# Fitting an antibody to a charged, loop-rich site on glutathione peroxidase

A surface that mixes charged side chains, exposed backbone and nonpolar patches poses an awkward chemical problem. A binder has to cover the greasy parts while giving new partners to the polar groups it takes away from water. Here that surface belongs to glutathione peroxidase, and the binder is an antibody Fv.

Target sequence: MNMSDTNEKPTLPDHLSGNPRSPHFVEECFNHRIGIRLNGKERTDVEEYCISEGWVKIPSPKALDRRGQPILITLKGTVEAFYI

Starting antibody: VH: EVQLVESGGGLVQPGGSLRLSCAASGFTLGNFGMNWVRQAPGKGLEWVGEIEDEDDVITTHYAESVKGRFTISRDDSKNSLYLQMNSLKTEDTAVYYCARLDTPYPGYPNDSLQADPWGQGTTVTVSS VL: DIVMTQTPLSLSVTPGQPASISCKSSQSLQQMFRGAFLNWVLQKPGQSPQRLIYEASKRFSGVPDRFSGSGSGTDFTLKISRVEAEDVGVYYCMQNFKGYTFGQGTKLEIK

Folding the sequences together gives this model.
Amino acid sequence: MNMSDTNEKPTLPDHLSGNPRSPHFVEECFNHRIGIRLNGKERTDVEEYCISEGWVKIPSPKALDRRGQPILITLKGTVEAFYI
Amino acid sequence: EVQLVESGGGLVQPGGSLRLSCAASGFTLGNFGMNWVRQAPGKGLEWVGEIEDEDDVITTHYAESVKGRFTISRDDSKNSLYLQMNSLKTEDTAVYYCARLDTPYPGYPNDSLQADPWGQGTTVTVSS
Amino acid sequence: DIVMTQTPLSLSVTPGQPASISCKSSQSLQQMFRGAFLNWVLQKPGQSPQRLIYEASKRFSGVPDRFSGSGSGTDFTLKISRVEAEDVGVYYCMQNFKGYTFGQGTKLEIK
Repeated sequence: MNMSDTNEKPTLPDHLSGNPRSPHFVEECFNHRIGIRLNGKERTDVEEYCISEGWVKIPSPKALDRRGQPILITLKGTVEAFYI
Repeated sequence: EVQLVESGGGLVQPGGSLRLSCAASGFTLGNFGMNWVRQAPGKGLEWVGEIEDEDDVITTHYAESVKGRFTISRDDSKNSLYLQMNSLKTEDTAVYYCARLDTPYPGYPNDSLQADPWGQGTTVTVSS
Repeated sequence: DIVMTQTPLSLSVTPGQPASISCKSSQSLQQMFRGAFLNWVLQKPGQSPQRLIYEASKRFSGVPDRFSGSGSGTDFTLKISRVEAEDVGVYYCMQNFKGYTFGQGTKLEIK
């Protein structure tokens, strides 16, 4: 077996967070560029997704936490995750 | 004007204790993650630890070199951050800075694009 | 446990000439859609540190555009297109993926 042929990108998990403090953060996935579609349309603002539950989390354009950072809001739909 | 001012440094023997303070002005300290960073004489910067508050859940994290010996706390009524240092070692000799190092959240009107506030530092010397 | 390795550790530059500092991390610092967990910090002589770059390539307000950051994954670079006298000091890369870790520092001097 050729080692270069087996050195594949890890399978994208069902639930992935871009927050390294999250239990759903999978470090190895972030060695690669990741694309997300919600209901067939690509999004570039996704911070977290779950395919089986059918949602993504994006920064709110309006709501802020006490630190002045955007609160994440949940958008429901069919989620696709893929490497670019 | 946003400012951080450290105090409480001094000379202490190995095994001793010292409490550093960091007074914040121009912002509400409890709304941000706050950090301690130190610099030994002639050496580079070393992160010591952080305290943050997310929806009234306060968490702290520490560098392995100080874990179990140092404790970060804050007093919101005084808008102040503290570093309790116990079981001090000669390798803890350094200038200690407090800093607000939150990452800006791009694309939002109140993202933190201004320079991070750092204090001027307070010197701790651990020597027999 | 993330190790940050800078090269060179010292750099002497004629004013007006470019400078380049490399930083390598022992683990990937990549994020999903935002820039990497990589920052550049300058400590000018006799001053407290100041962060210049966050998310690998984004400048804080007031940081001159002659400073540019680049890189992804484990390999990052800070470039100064034309070094000025006010740029002297020690430059650190700093990860904020798990806690914070600084590189060893690169001392920039004018020759």

All structures, and all verdicts on whether a replacement helps, harms or leaves binding unchanged, are computed rather than measured. Residues are numbered sequentially along each chain, not by an antibody scheme. Each trial modifies the baseline, the best design so far.

## Trial 1

Problem: What do light-chain Ser28Lys and Phe33Tyr do to the starting design?

Solution: The variant ranks worse. It adds a positive charge and a ring hydroxyl to the first light-chain loop, but neither design can be placed reliably on the target, so contacts offer no explanation.

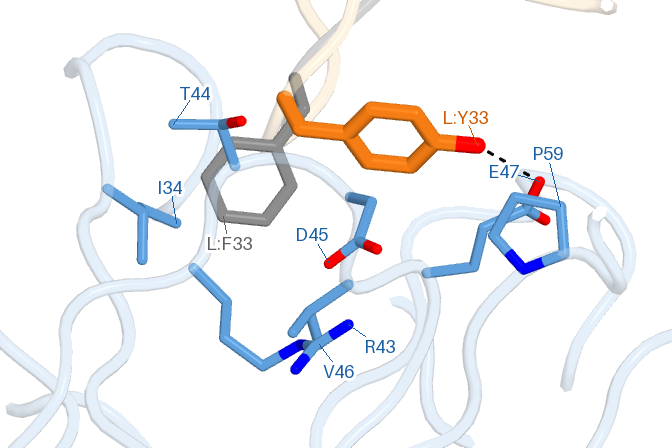
Light-chain Phe33Tyr near target Thr44, Asp45 and Val46, with the old side chain gray, the new one orange and target residues blue. Here and below, any dashes link polar atoms that lie close in one sampled model; a bond that most other predictions lack is treated as absent in the text.

## Trial 2

Problem: How do heavy-chain Tyr105Leu and light-chain Phe37Ile fare?

Solution: They score below the baseline. Two aromatic rings give way to smaller, branched side chains. The binding geometry is uncertain before and after, leaving the cause open.

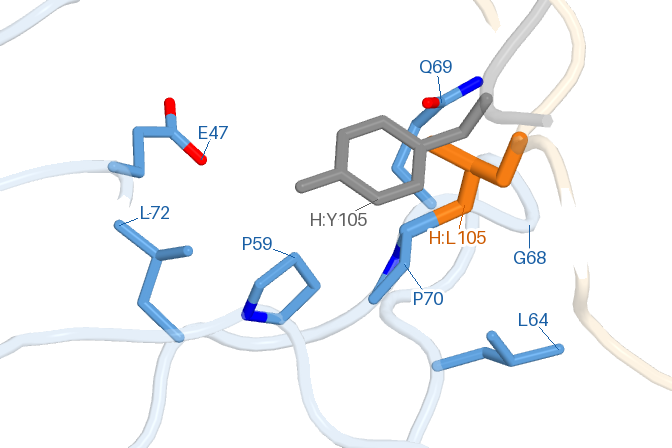
Heavy-chain Tyr105Leu near target Glu47, Pro59 and Pro70.

## Trial 3

Problem: What follows from heavy-chain Asn31Asp and Glu52Trp with light-chain Phe97His?

Solution: This combination ranks worse. Charge, bulk and polarity all change together, and there is no dependable model of the complex to interpret.

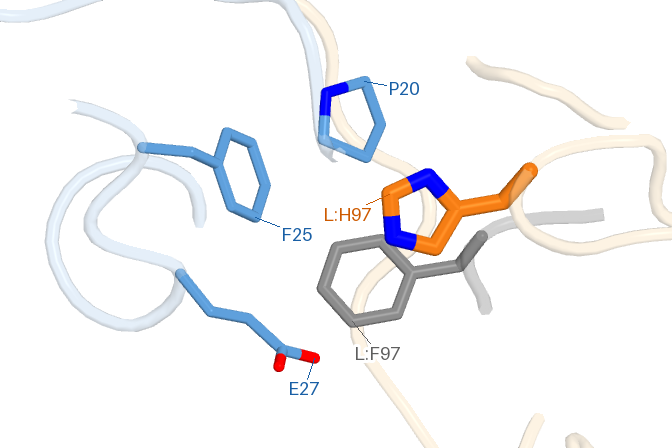
Light-chain Phe97His near target Pro20, Phe25 and Glu27.

## Trial 4

Problem: What does heavy-chain Asn110Gln do alone?

Solution: It scores below the start, which remains the baseline. The amide in the third heavy-chain loop gains one carbon of reach, but what it meets is unresolved.

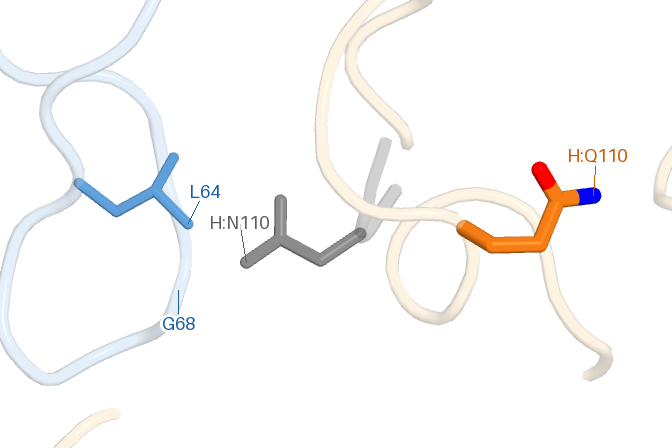
Heavy-chain Asn110Gln near target Leu64 and Gly68.

## Trial 5

Problem: Where do light-chain Gln30Asn and Phe33Ser leave the design?

Solution: It ranks far better, and both replacements enter the baseline. The model now settles into a well-defined complex. Light-chain Asn30 rests against target Phe30 and hydrogen-bonds to its backbone. Light-chain Ser33 lies along target Thr44, Asp45 and Val46, bonding to the backbone of the last. Compact polar side chains plausibly let this loop approach the target's main chain, though neither replacement can be credited alone.

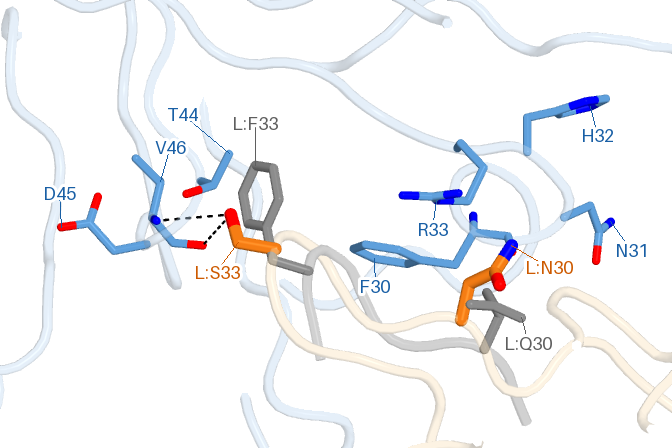
Light-chain Phe33Ser and Gln30Asn with target Phe30, Thr44, Asp45 and Val46.

## Trial 6

Problem: What is the effect of light-chain Gln27Arg and Met32Asn?

Solution: The pair scores far below the baseline and leaves the binding geometry uncertain. Light-chain Gln27 had hydrogen-bonded to target Glu27, while light-chain Met32 nestled among target residues including Leu16, Phe30, Val46 and Tyr49. A short polar amide probably suits that largely hydrophobic pocket poorly, although the arginine may share the blame.

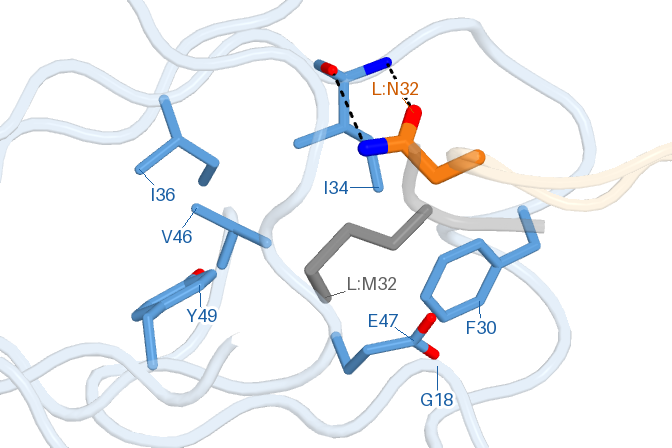
Light-chain Met32Asn among target Phe30, Ile36, Val46 and Tyr49.

## Trial 7

Problem: How does the design respond to heavy-chain Tyr105Asn and Tyr108Arg?

Solution: It ranks worse. Heavy-chain Tyr105 hydrogen-bonds to target Glu47 and touches Pro59, Gln69 and Pro70; asparagine keeps only Pro70. Heavy-chain Tyr108 bonds to the target's Ser60 backbone and covers Pro61 and Pro70, whereas arginine turns toward Leu64 and Gly68. Aromatic faces fit well against proline rings, and new hydrogen bonds elsewhere apparently fail to compensate.

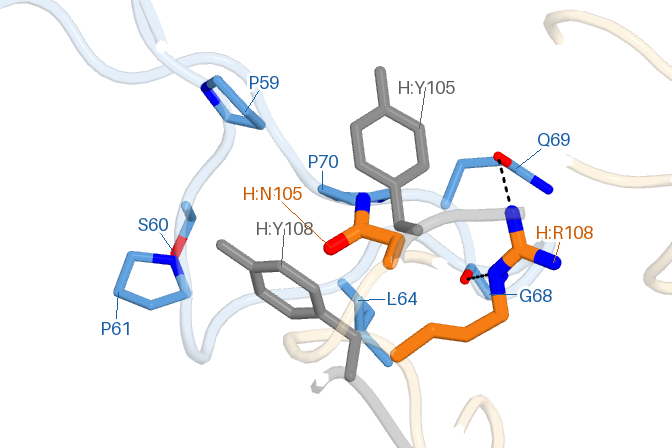
Heavy-chain Tyr108Arg and Tyr105Asn with target Pro59, Pro61, Gly68 and Pro70.

## Trial 8

Problem: What happens when heavy-chain Tyr108Arg accompanies light-chain Ser28Gly and Arg34Pro?

Solution: The variant ranks far worse, with no trustworthy placement on the target. In the baseline, light-chain Ser28 bonds to the target's Phe30 backbone, and light-chain Arg34 grazes target Glu47. Flexible glycine and restrictive proline could distort that loop, compounding the loss of the heavy-chain tyrosine.

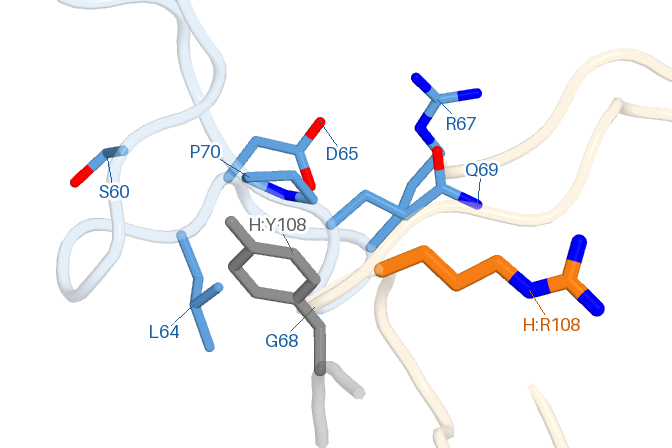
Heavy-chain Tyr108Arg, overlaid on the earlier design's pose, near target Ser60, Leu64 and Pro70.

## Trial 9

Problem: What comes of heavy-chain Pro109Asp and Asn110Ser?

Solution: Together they score below the baseline. The proline had brushed target Gly68 and the asparagine had bonded to its backbone; neither successor holds a lasting contact. Serine may be too short to reach, and removing proline may loosen the loop.

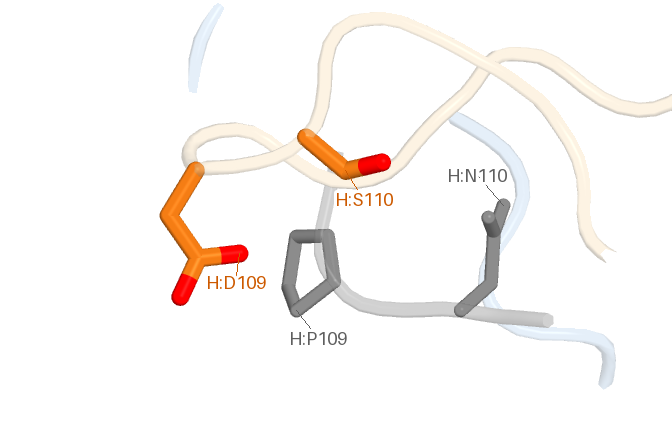
Heavy-chain Asn110Ser and Pro109Asp, with the old binder overlaid on the new pose and no target residue close enough to draw.

## Trial 10

Problem: How do heavy-chain Tyr108His and light-chain Phe37Leu compare with the baseline?

Solution: They rank worse. Histidine preserves the bond to the target's Ser60 backbone and still meets Pro61 and Pro70, but leucine loses the phenylalanine's contact with target Pro20. Elsewhere, light-chain Lys98 loses its salt bridge to target Glu27 as heavy-chain Asp56 gains one to target Arg66. The cost could come from either replacement.

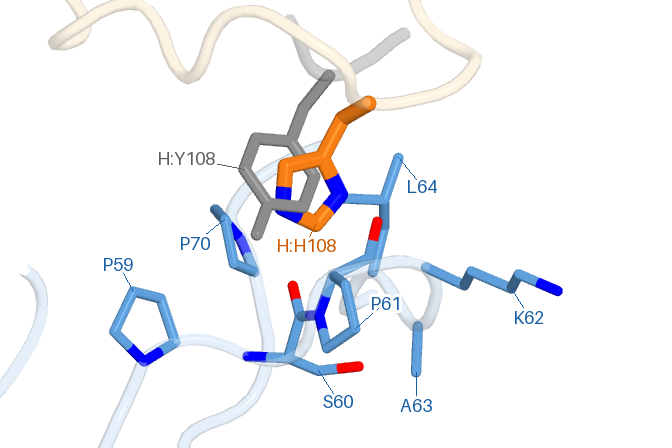
Heavy-chain Tyr108His beside target Ser60, Pro61, Lys62 and Pro70.

## Trial 11

Problem: What do heavy-chain Asp53Ala and Tyr108Pro change?

Solution: The design scores far below the baseline, and its orientation becomes uncertain. The aspartate had no stable target partner, so suspicion falls on the proline, which lacks tyrosine's reach and hydroxyl and constrains the loop. An indirect effect of the alanine remains possible.

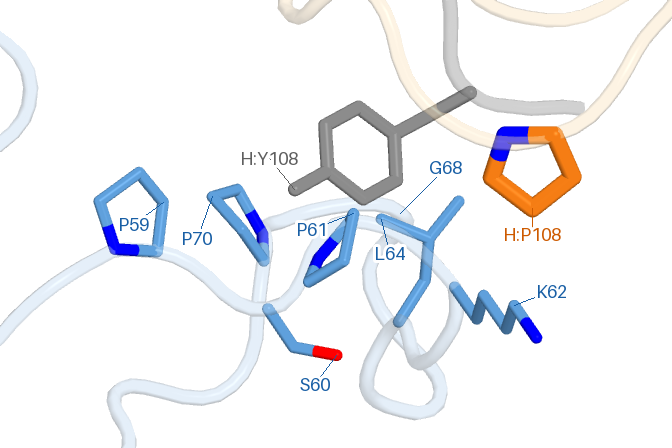
Heavy-chain Tyr108Pro near target Ser60, Pro61 and Pro70.

## Trial 12

Problem: What does heavy-chain Asp102Glu do by itself?

Solution: It scores far above the baseline and is carried forward. Aspartate forms a salt bridge with target Arg67, whereas glutamate in this model hydrogen-bonds to target Gln69. The charge is unchanged, so the extra carbon probably positions the carboxylate better against this target loop. The contact swap alone does not explain so large a gain.

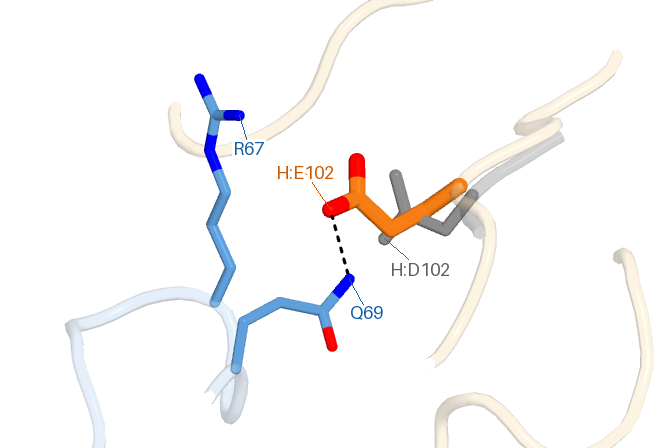
Heavy-chain Asp102Glu with target Arg67 and Gln69.

## Trial 13

Problem: How do light-chain Arg34Lys and Phe37His perform?

Solution: The variant ranks far worse. Lysine turns a simple contact with target Glu47 into a salt bridge, but histidine lets go of target Pro20. The heavy chain also loses contacts with target Glu47, Pro59 and Gln69. An added ion pair apparently cannot offset a poorer fit across both chains.

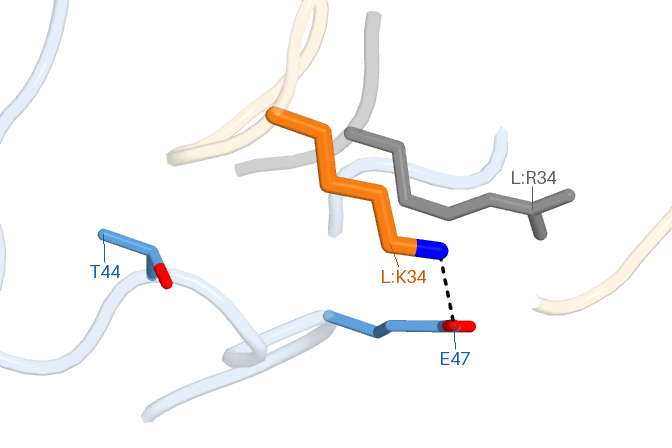
Light-chain Arg34Lys near target Thr44 and Glu47.

## Trial 14

Problem: What results from light-chain Ser33Gln and Lys98Arg?

Solution: They rank about level with the baseline and are not kept. Glutamine retains serine's bond to the target's Val46 backbone and adds bonds to the backbones of Arg43 and Asp45. Arginine maintains the salt bridge to target Glu27. Extra hydrogen bonds need not help, perhaps because ordering and dehydrating a longer side chain has a price.

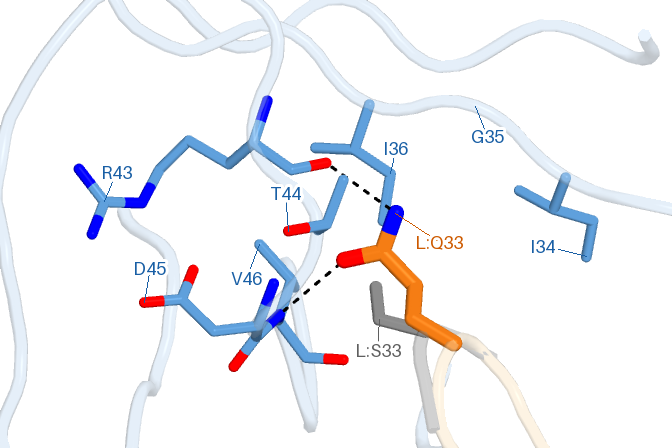
Light-chain Ser33Gln along target Arg43, Thr44, Asp45 and Val46.

## Trial 15

Problem: Where do heavy-chain Asn31Glu and Leu113Gln with light-chain Ser33Met rank?

Solution: They score below the baseline. Heavy-chain position 31 loses its hydrogen bond to target Arg66, and position 113 its contact with target Gln69. Methionine still touches target Thr44 and Val46 but lacks serine's backbone bond. Light-chain contacts with target Glu27 and Phe30 also slip, so the penalty may be spread widely.

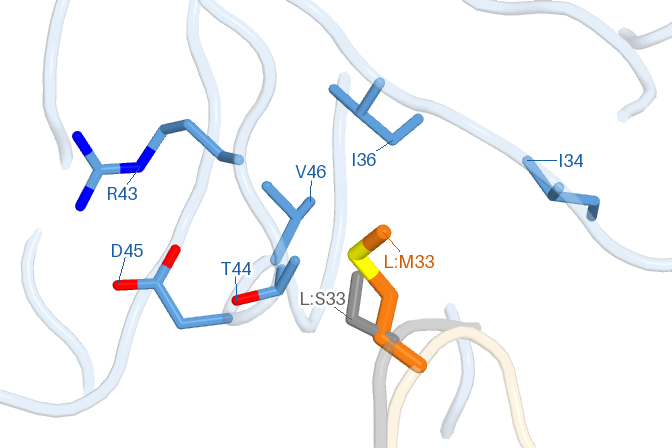
Light-chain Ser33Met near target Thr44, Asp45 and Val46.

## Trial 16

Problem: What about heavy-chain Glu52Asp and Asp111Pro with light-chain Lys58Asn?

Solution: This variant ranks better, and all three join the baseline. Heavy-chain Glu52 paired with target Arg21, while the shorter aspartate bridges both Arg21 and Arg67. That may outweigh the contacts lost with target Arg66 and Glu27. The other two positions make no persistent target contact before or after, but could contribute through loop shape or charge.

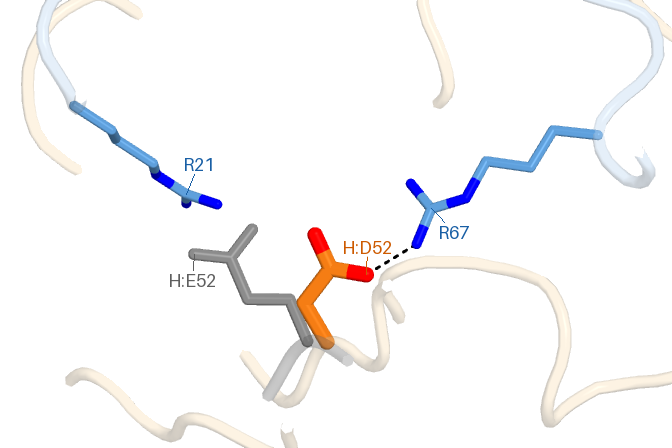
Heavy-chain Glu52Asp with target Arg21 and Arg67.

## Trial 17

Problem: How does the design take heavy-chain Asn31Ser and Gly33Ala?

Solution: It scores about the same, so the baseline stands. Serine gives up contact with target Arg66 but keeps the hydrogen bond from its own backbone to target Arg67. Alanine, like glycine, only skims that arginine. A bond made by the main chain can plausibly survive modest side-chain changes.

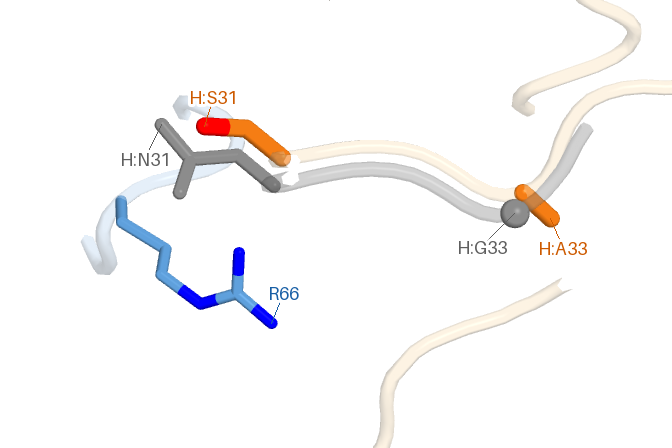
Heavy-chain Asn31Ser and Gly33Ala near target Arg66.

## Trial 18

Problem: What is the effect of heavy-chain Thr103Asn?

Solution: The ranking is essentially unchanged, and threonine stays. Both residues reach target Gln69 through their own backbone, which may explain the tolerance. Hydrogen bonds gained to target Arg66 seem to balance others lost to target Gln69 and Glu27.

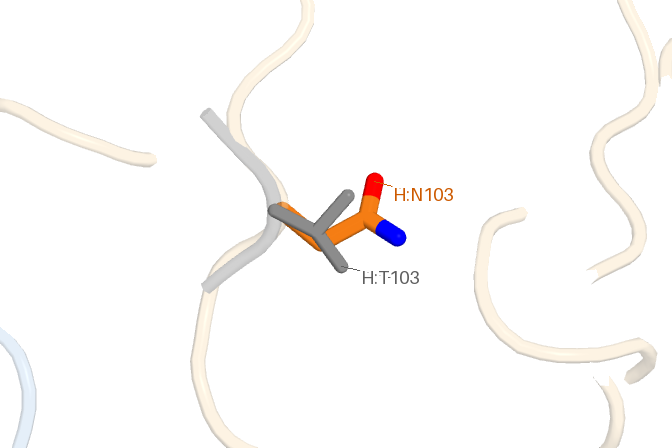
Heavy-chain Thr103Asn, with no target residue close enough to draw.

## The resulting design

The best design comes from trial 16 and ranks far better than the start, with a confidently predicted interface. It carries heavy-chain Glu52Asp, Asp102Glu and Asp111Pro, plus light-chain Gln30Asn, Phe33Ser and Lys58Asn.

Final antibody: VH: EVQLVESGGGLVQPGGSLRLSCAASGFTLGNFGMNWVRQAPGKGLEWVGEIDDEDDVITTHYAESVKGRFTISRDDSKNSLYLQMNSLKTEDTAVYYCARLETPYPGYPNPSLQADPWGQGTTVTVSS VL: DIVMTQTPLSLSVTPGQPASISCKSSQSLNQMSRGAFLNWVLQKPGQSPQRLIYEASNRFSGVPDRFSGSGSGTDFTLKISRVEAEDVGVYYCMQNFKGYTFGQGTKLEIK

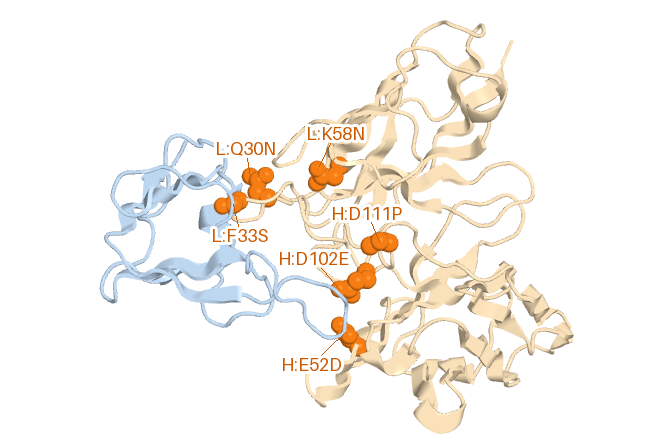
The whole final complex, with the target pale blue, the binder pale orange and side chains that differ from the start as orange spheres.

## What this target wants

On the heavy chain, the predictions favor acids of well-matched length. Asp52 pairs with target Arg21 and Arg67, and Glu102, the only replacement shown to help alone, reaches both target Arg67 and Gln69 in the final model. They also favor heavy-chain Tyr105 and Tyr108 against the target's prolines, and heavy-chain Asn110 at the target's Gly68 backbone.

On the light chain, the models favor hydrophobic Met32 in its pocket, flanked by polar, backbone-bonding residues: asparagine at 30 and serine, or possibly glutamine, at 33. Light-chain Phe37 covers target Pro20, and a positive side chain at light-chain 98 meets target Glu27.

The predictions argue against stripping the contacting aromatic rings, making the pocket residue polar, or putting proline at heavy-chain 108 or light-chain 34. Those warnings come from combined replacements, so each is an inference. Overall, the favored designs keep their nonpolar contacts intact while placing polar groups within comfortable reach of their partners.